# Exploring a minibinder interface, edit by edit

The target is a pectinesterase inhibitor domain-containing protein from cotton (Gossypium): MDTTQLGTLFMKLGAANAKVTLNVYNEIIKKPGSPQALNVLNCCVEAYKFAILSFEMVSSELVEDPQTANYDVAVIGPEIGNCENELINAKVQAPQLLAGNQFMKYYVSMGYEIR

The starting design is a 94-residue minibinder: MEEYRREYERILEMLENVENEDDLLDAIQEVIDFVEDVLNERENPRIKAMARRYLQPFEDRKEIAKKHPKVAKDYAELVIAMLDVFFARLVRLN

A model of the two together, with the target as the first chain:
């Protein structure tokens, strides 16, 4: 498996993992919580929807347009980071969400290394 | 916020109806203009910093779209997702 094939695989795994984490966000939103926590969780839901589309776009771009693929990987991290910081600031304690955010950082890092 | 929501919904409709590069470039420019309006009209420094941060990504997507006119619908979906993130944060910070 060459570097491009490995990168495509990791970005597809990133998208799949992001979908799992998005499901966790959607379940947690259904539970009682403060308006501030709900607003942060909604922002994170949108960030994960964006991350999923970005990972999927990267996996299709790597062969034909690696420069655009690199850009699309690079934009994921800041949105996940924003989500993580806002969860911490709002004191939303959900270990599954924190684990999901760490997996996203890992997949973004792998996409960056492979390019 | 009511006027920003109306503008957001109008731009979403434009993006959902993108069929070609010209449609996409027009819609991205409307997003950029919307983000600039928020940046210029809001006094809250957290909102201004947030809006300022999103300008470059939308400008970059506009330039990328010019290189790849045949994938305009795929890029419109990505722009929608980023606009949704921006607007969710605008709602949260307001």
């Amino acid at each position: 498996m060459d570097t491009t094939q490995l990168g495509t695989l990791f970005m597809k795994l990133g998208a799949a993992n992001a979908k799992v984490t998005l499901n966790v966000y959607n379940e947690i939103i259904k539970k009682p919580g403060s308006p501030q926590a709900l607003n942060v969780l909604n922002c994170c839901v949108e960030a994960y929807k964006f991350a999923i589309l970005s990972f999927e776009m990267v996996s299709s771009e790597l062969v034909e347009d690696p420069q655009t693929a690199n850009y699309d990987v690079a934009v994921i991290g800041p949105e996940i980071g924003n989500c993580e910081n806002e969860l911490i600031n709002a004191k939303v304690q959900a270990p599954q969400l924190l684990a999901g955010n760490q997996f996203m950082k890992y997949y973004v890092s792998m996409g960056y290394e492979i390019r | 916020m009511e006027e920003y929501r109306r503008e957001y919904e109008r731009i979403l409709e434009m993006l959902e109806n993108v069929e070609n590069e010209d449609d996409l470039l027009d819609a991205i420019q409307e997003v950029i203009d919307f983000v600039e309006d928020v940046l210029n009209e809001r006094e809250n420094p957290r909102i201004k910093a947030m809006a300022r941060r999103y300008l470059q990504p939308f400008e970059d997507r506009k330039e990328i779209a010019k290189k790849h006119p045949k994938v305009a619908k795929d890029y419109a979906e990505l722009v929608i997702a980023m606009l949704d993130v921006f607007f969710a944060r605008l709602v949260r910070l307001n």

The site is mostly helical. Target residues F50, L53 and M57 form a hydrophobic patch, with acidic residues such as E46, D65, D72, E79 and E86 around it. The binder lays helix 4 across the patch, while helix 3 meets the target around Y71 and E79.

All structures and outcomes here are computed predictions, and none has been checked in the lab. Every edit is made to the binder, and each variant is built on and compared with the best design so far.

## 1. L78Q

Binder L78, on helix 4, rests against target F50, L53 and S54. What happens with glutamine there?

Result: Predicted affinity is far lower, and no reliable bound structure emerges. A polar amide is probably a poor match for this greasy patch.

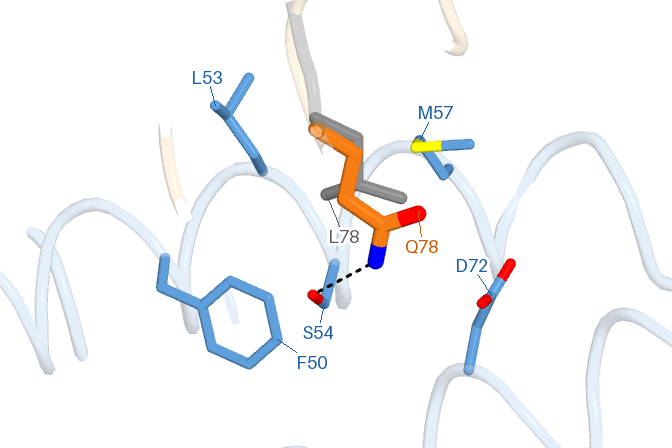
L78Q with the old side chain in gray, the new in orange, and target F50, L53, S54, M57 and D72 in blue. The close-ups each come from a single predicted structure, whose polar contacts are dashed; some don't hold up in repeat predictions, and the text doesn't count them.

## 2. A88L

Further along helix 4, A88 touches target C43. Does a larger side chain matter here?

Result: Predicted affinity is about the same, so alanine stays. The leucine contacts target N42 and C43, with a backbone hydrogen bond to N39. Binder Y54 loses its hold on target E79, which may offset the gains.

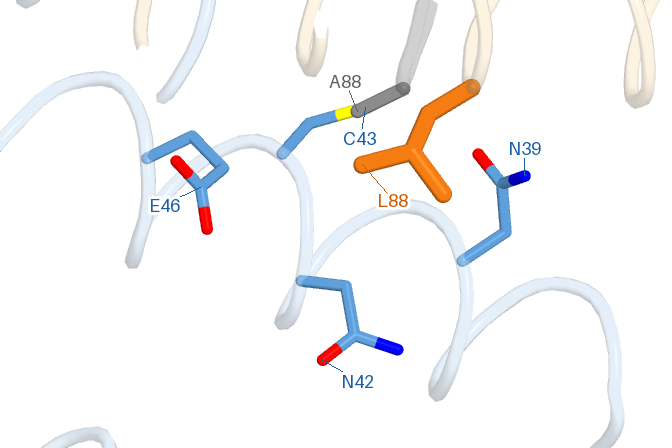
A88L beside target N39, N42, C43 and E46.

## 3. A81Y, D84Y and A88V

On helix 4, A81 meets target F50, D84 lies against the similarly charged target E46, and A88 touches target C43. How do two tyrosines and a valine fare?

Result: This variant has much lower predicted affinity and cannot be placed with confidence. Crowding at position 81 is plausible, though the edits cannot be separated.

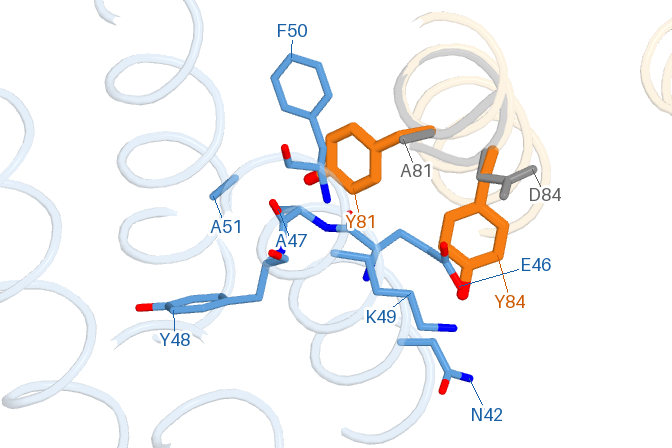
A81Y and D84Y overlaid on the earlier design's pose, near target E46, K49 and F50.

## 4. D74S, L78A and R92P

Binder D74 grazes target M57, and L78 sits on the hydrophobic patch. Binder R92 contacts target N39, V40 and C43 and forms a salt bridge with E86. What if all three helix 4 residues change?

Result: Predicted affinity drops sharply, leaving the binding mode uncertain. Alanine may cover too little of the patch, and proline may distort the helix.

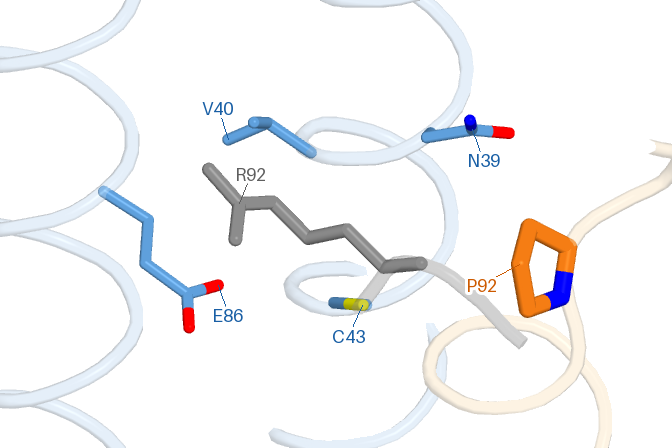
R92P overlaid on the earlier design's pose, with target N39, V40, C43 and E86.

## 5. Y8F, Y54H and M82L

Y8, on helix 1, has no lasting target contact. Y54, on helix 3, hydrogen-bonds to target E79, and M82, on helix 4, leans on target F50. What do these fairly conservative edits do?

Result: They give far lower predicted affinity and no dependable complex. Histidine may fall short of target E79, or branched leucine may fit F50 poorly.

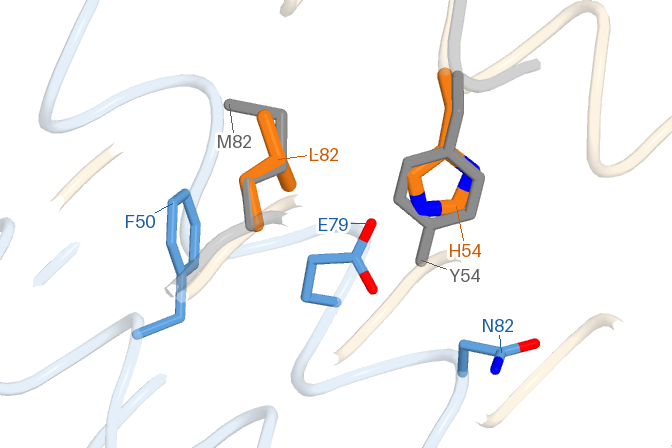
Y54H and M82L with target F50, E79 and N82.

## 6. H68N, L83F and R92N

Binder loop residue H68 hydrogen-bonds to target D65. On helix 4, L83 makes no steady target contact, while R92 pairs with target E86. How does the design respond to two asparagines and a phenylalanine?

Result: Predicted affinity is far higher, and all three edits carry forward. Binder N68 keeps the bond to target D65, and F83 stays off the interface. Binder N92 hydrogen-bonds to target Q36 and touches N39 and C43.

Elsewhere, binder D74 settles against target M57, and binder R53 loses its salt bridge to target E79. A compact amide may suit position 92, but no single edit can take the credit.

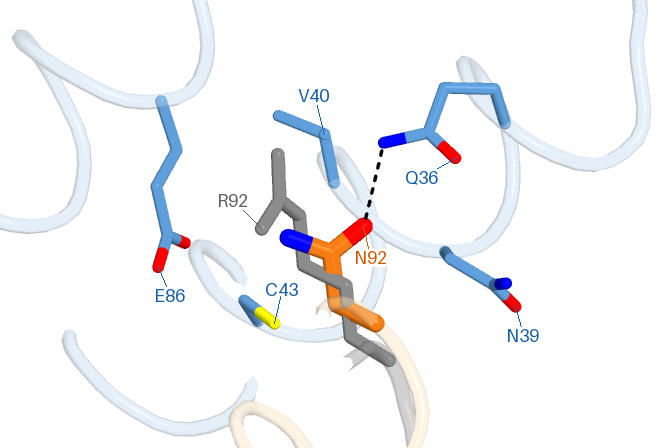
R92N among target Q36, N39, V40, C43 and E86.

## 7. A81L

Binder A81 points its methyl group at target F50. What does leucine do in its place?

Result: Much lower predicted affinity follows, with no trustworthy pose. Leucine is chemically suited to an aromatic neighbor, so the likely problem is lack of room.

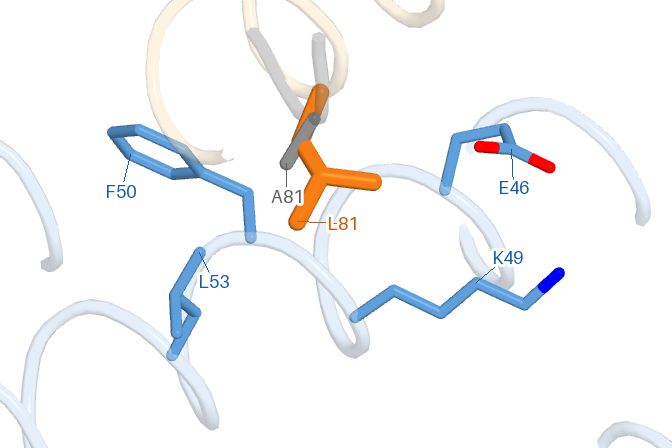
A81L near target E46, K49, F50 and L53.

## 8. R61G, E77L and A81G

R61, on helix 3, touches target Y71 and forms a salt bridge with D72. On helix 4, E77 brushes target L53 and A81 meets target F50. What comes of two glycines and a leucine?

Result: Predicted affinity is far lower, and the complex is poorly defined. Glycine removes side-chain contacts and tends to loosen helices, either of which could contribute.

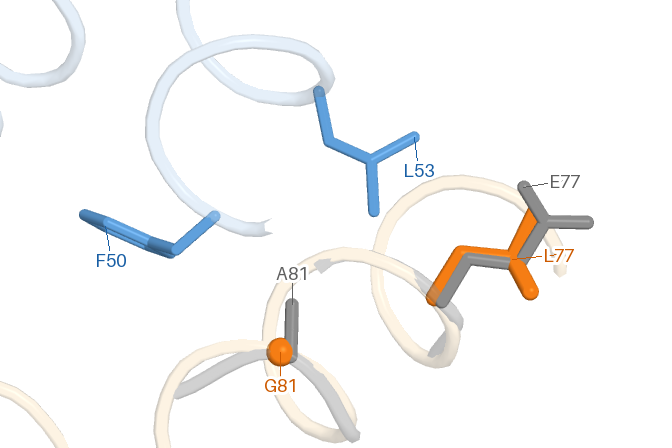
A81G and E77L overlaid on the earlier design's pose, with target F50 and L53.

## 9. E21N, P57L and V85A

E21, on helix 2, has no steady target contact. P57, on helix 3, skims target Y71, and V85, on helix 4, rests on target E46. Does editing them shift the balance?

Result: Predicted affinity hardly moves, and the edits are not kept. Binder L57 reaches target V75, while A85 only grazes target E46 and E79. Binder R46 replaces R89 as the salt-bridge partner of target E86. Gains and losses may cancel.

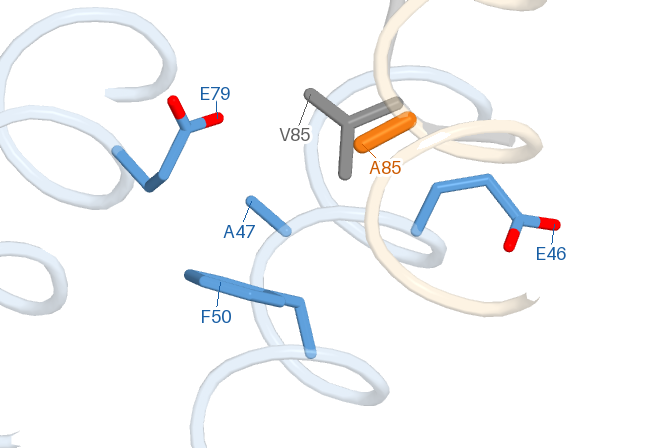
V85A with target E46, A47, F50 and E79.

## 10. D60L, R61L and A81L

On helix 3, D60 hydrogen-bonds to target Y71 and R61 pairs with target D72. What if both become leucine, along with A81 beside target F50?

Result: The variant is far lower in predicted affinity, with no clear placement. A81L alone has a similar effect, so the cost of losing the polar contacts is unknown.

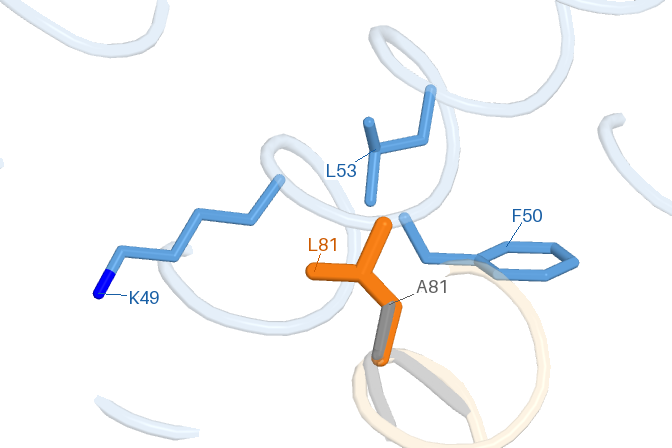
A81L overlaid on the earlier design's pose, beside target K49, F50 and L53.

## 11. N92D

Binder N92 hydrogen-bonds to target Q36 and lies against N39 and C43. How does aspartate, similar in shape but charged, compare?

Result: Predicted affinity falls steeply. The aspartate still touches target N39 and C43, but loses the Q36 bond and sits near E86. Repulsion between the two acids is a likely cause.

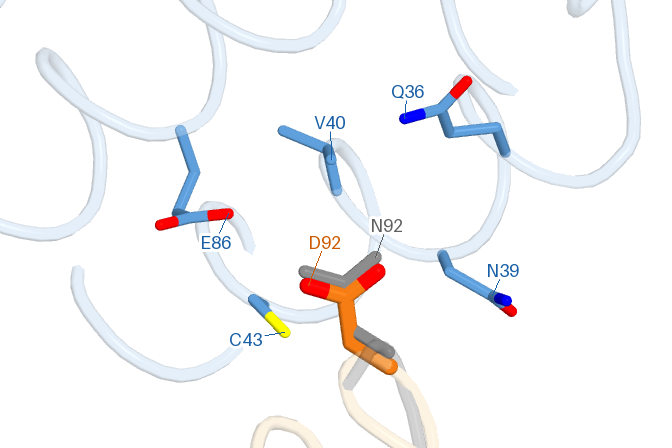
N92D with target Q36, N39, V40, C43 and E86.

## 12. R89L

R89, on helix 4, contacts target C43 and N82 and forms a salt bridge with E86. What changes with a hydrophobic residue?

Result: Leucine leaves predicted affinity much lower and retains only the contact with target C43. This polar, acidic corner seems to prefer a long, positive side chain.

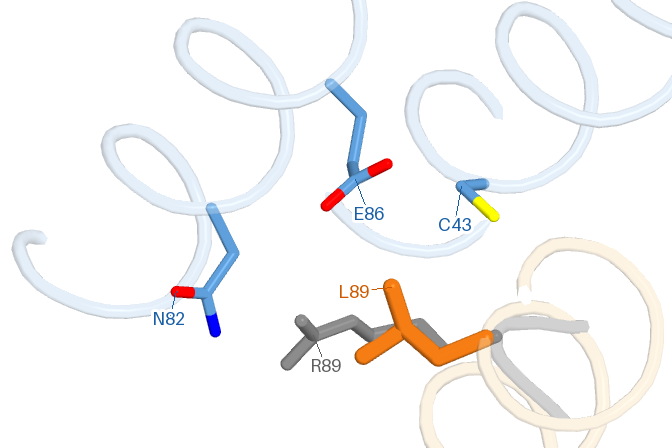
R89L beside target C43, N82 and E86.

## 13. V71R

V71 sits in a binder loop without a steady target contact. Does arginine make a difference?

Result: Predicted affinity is higher, making this the best design so far. Binder R71 hydrogen-bonds to the backbone and side chain of target S60 and forms a salt bridge with E64. Its reach and charge probably explain the gain.

Meanwhile, target E86 trades its salt bridge with binder R89 for one with R46, and gains a hydrogen bond from binder N92.

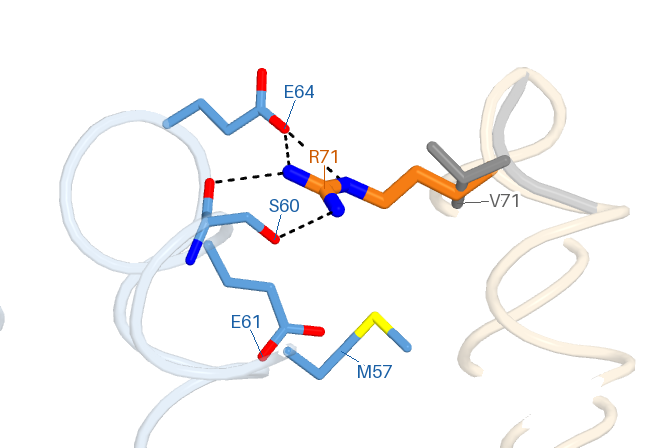
V71R with target M57, S60, E61 and E64.

## 14. R71K

Binder R71 now engages target S60 and E64. How does lysine, also long and positive, compare?

Result: There is little change in predicted affinity, and arginine stays. Lysine makes only glancing contact with target S60 and E61. Positive charge near this acidic stretch may therefore matter more than the exact hydrogen bonds.

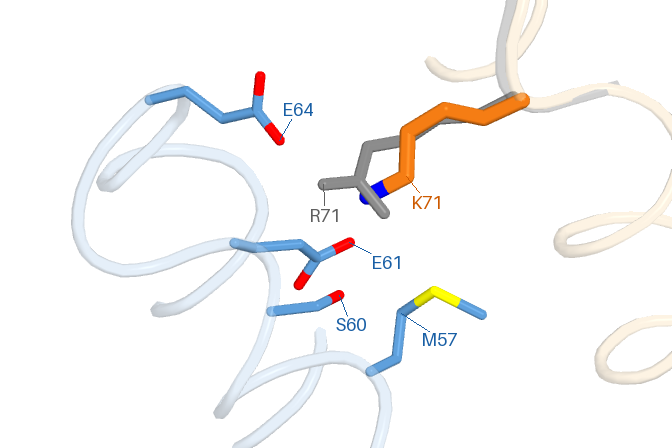
R71K near target M57, S60, E61 and E64.

## 15. P57L

Binder P57 lightly touches target Y71. What does leucine do here without accompanying edits?

Result: Predicted affinity holds level, so proline remains. Leucine again meets target V75, but binder N68 loses its bond to target D65 and binder A88 parts from target E46. The exchange appears roughly even.

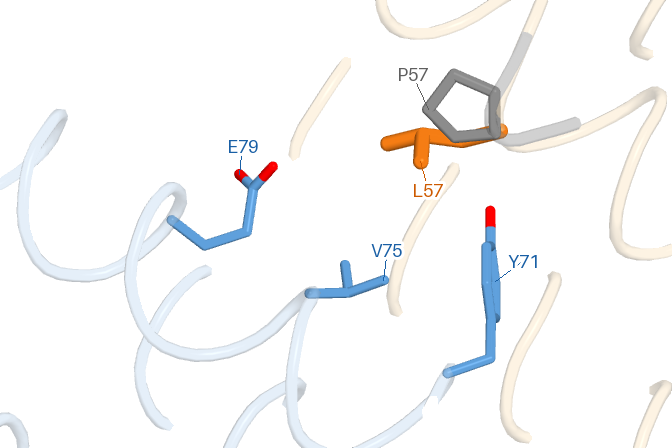
P57L with target Y71, V75 and E79.

## 16. E59R, N68H and M82Q

E59, on helix 3, has no lasting target contact. Binder N68 hydrogen-bonds to target D65, and M82 leans on target F50. What is the effect of editing all three?

Result: Predicted affinity is essentially unchanged, and none is kept. Binder H68 hydrogen-bonds to target E64 and D65, Q82 touches target F50 and bonds to E79, and binder R59 stays off the interface. The contacts do not explain why the added bonds bring no gain.

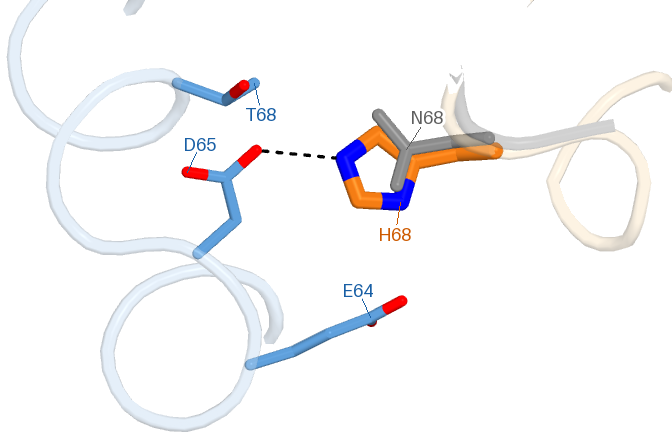
N68H beside target E64, D65 and T68.

## What this target wants

The best design overall is variant 13, carrying H68N, V71R, L83F and R92N, with far higher predicted affinity than the start and a confidently modelled interface: MEEYRREYERILEMLENVENEDDLLDAIQEVIDFVEDVLNERENPRIKAMARRYLQPFEDRKEIAKKNPKRAKDYAELVIAMFDVFFARLVNLN

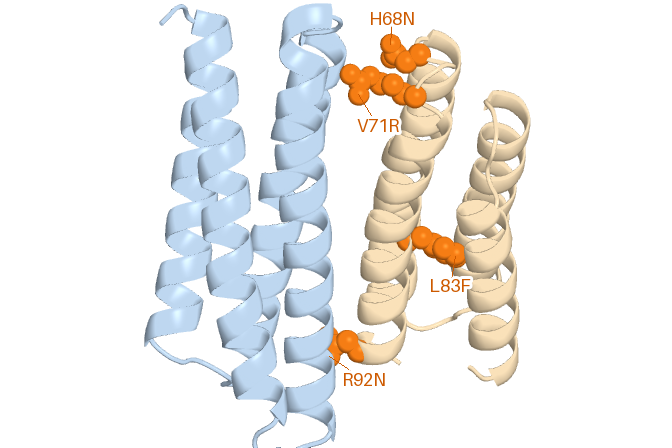
The final complex, with the target in pale blue, the binder in pale orange and side chains that differ from the start as orange spheres.

The predictions favor a snug hydrophobic center on binder helix 4, with leucine at 78 covering the target's F50 patch and a small alanine at 81. Binder M82 also meets target F50, though glutamine is tolerated there in one combination. On helix 3, Y54, D60 and R61 make polar contacts with target E79, Y71 and D72, but their individual worth is untested.

Around that center, the predictions favor side chains that complement an acidic surface: arginine or lysine at binder position 71, arginine at 89, and neutral asparagine at 92. They argue against a polar residue at 78, extra bulk at 81, leucine at 89 and a negative charge at 92.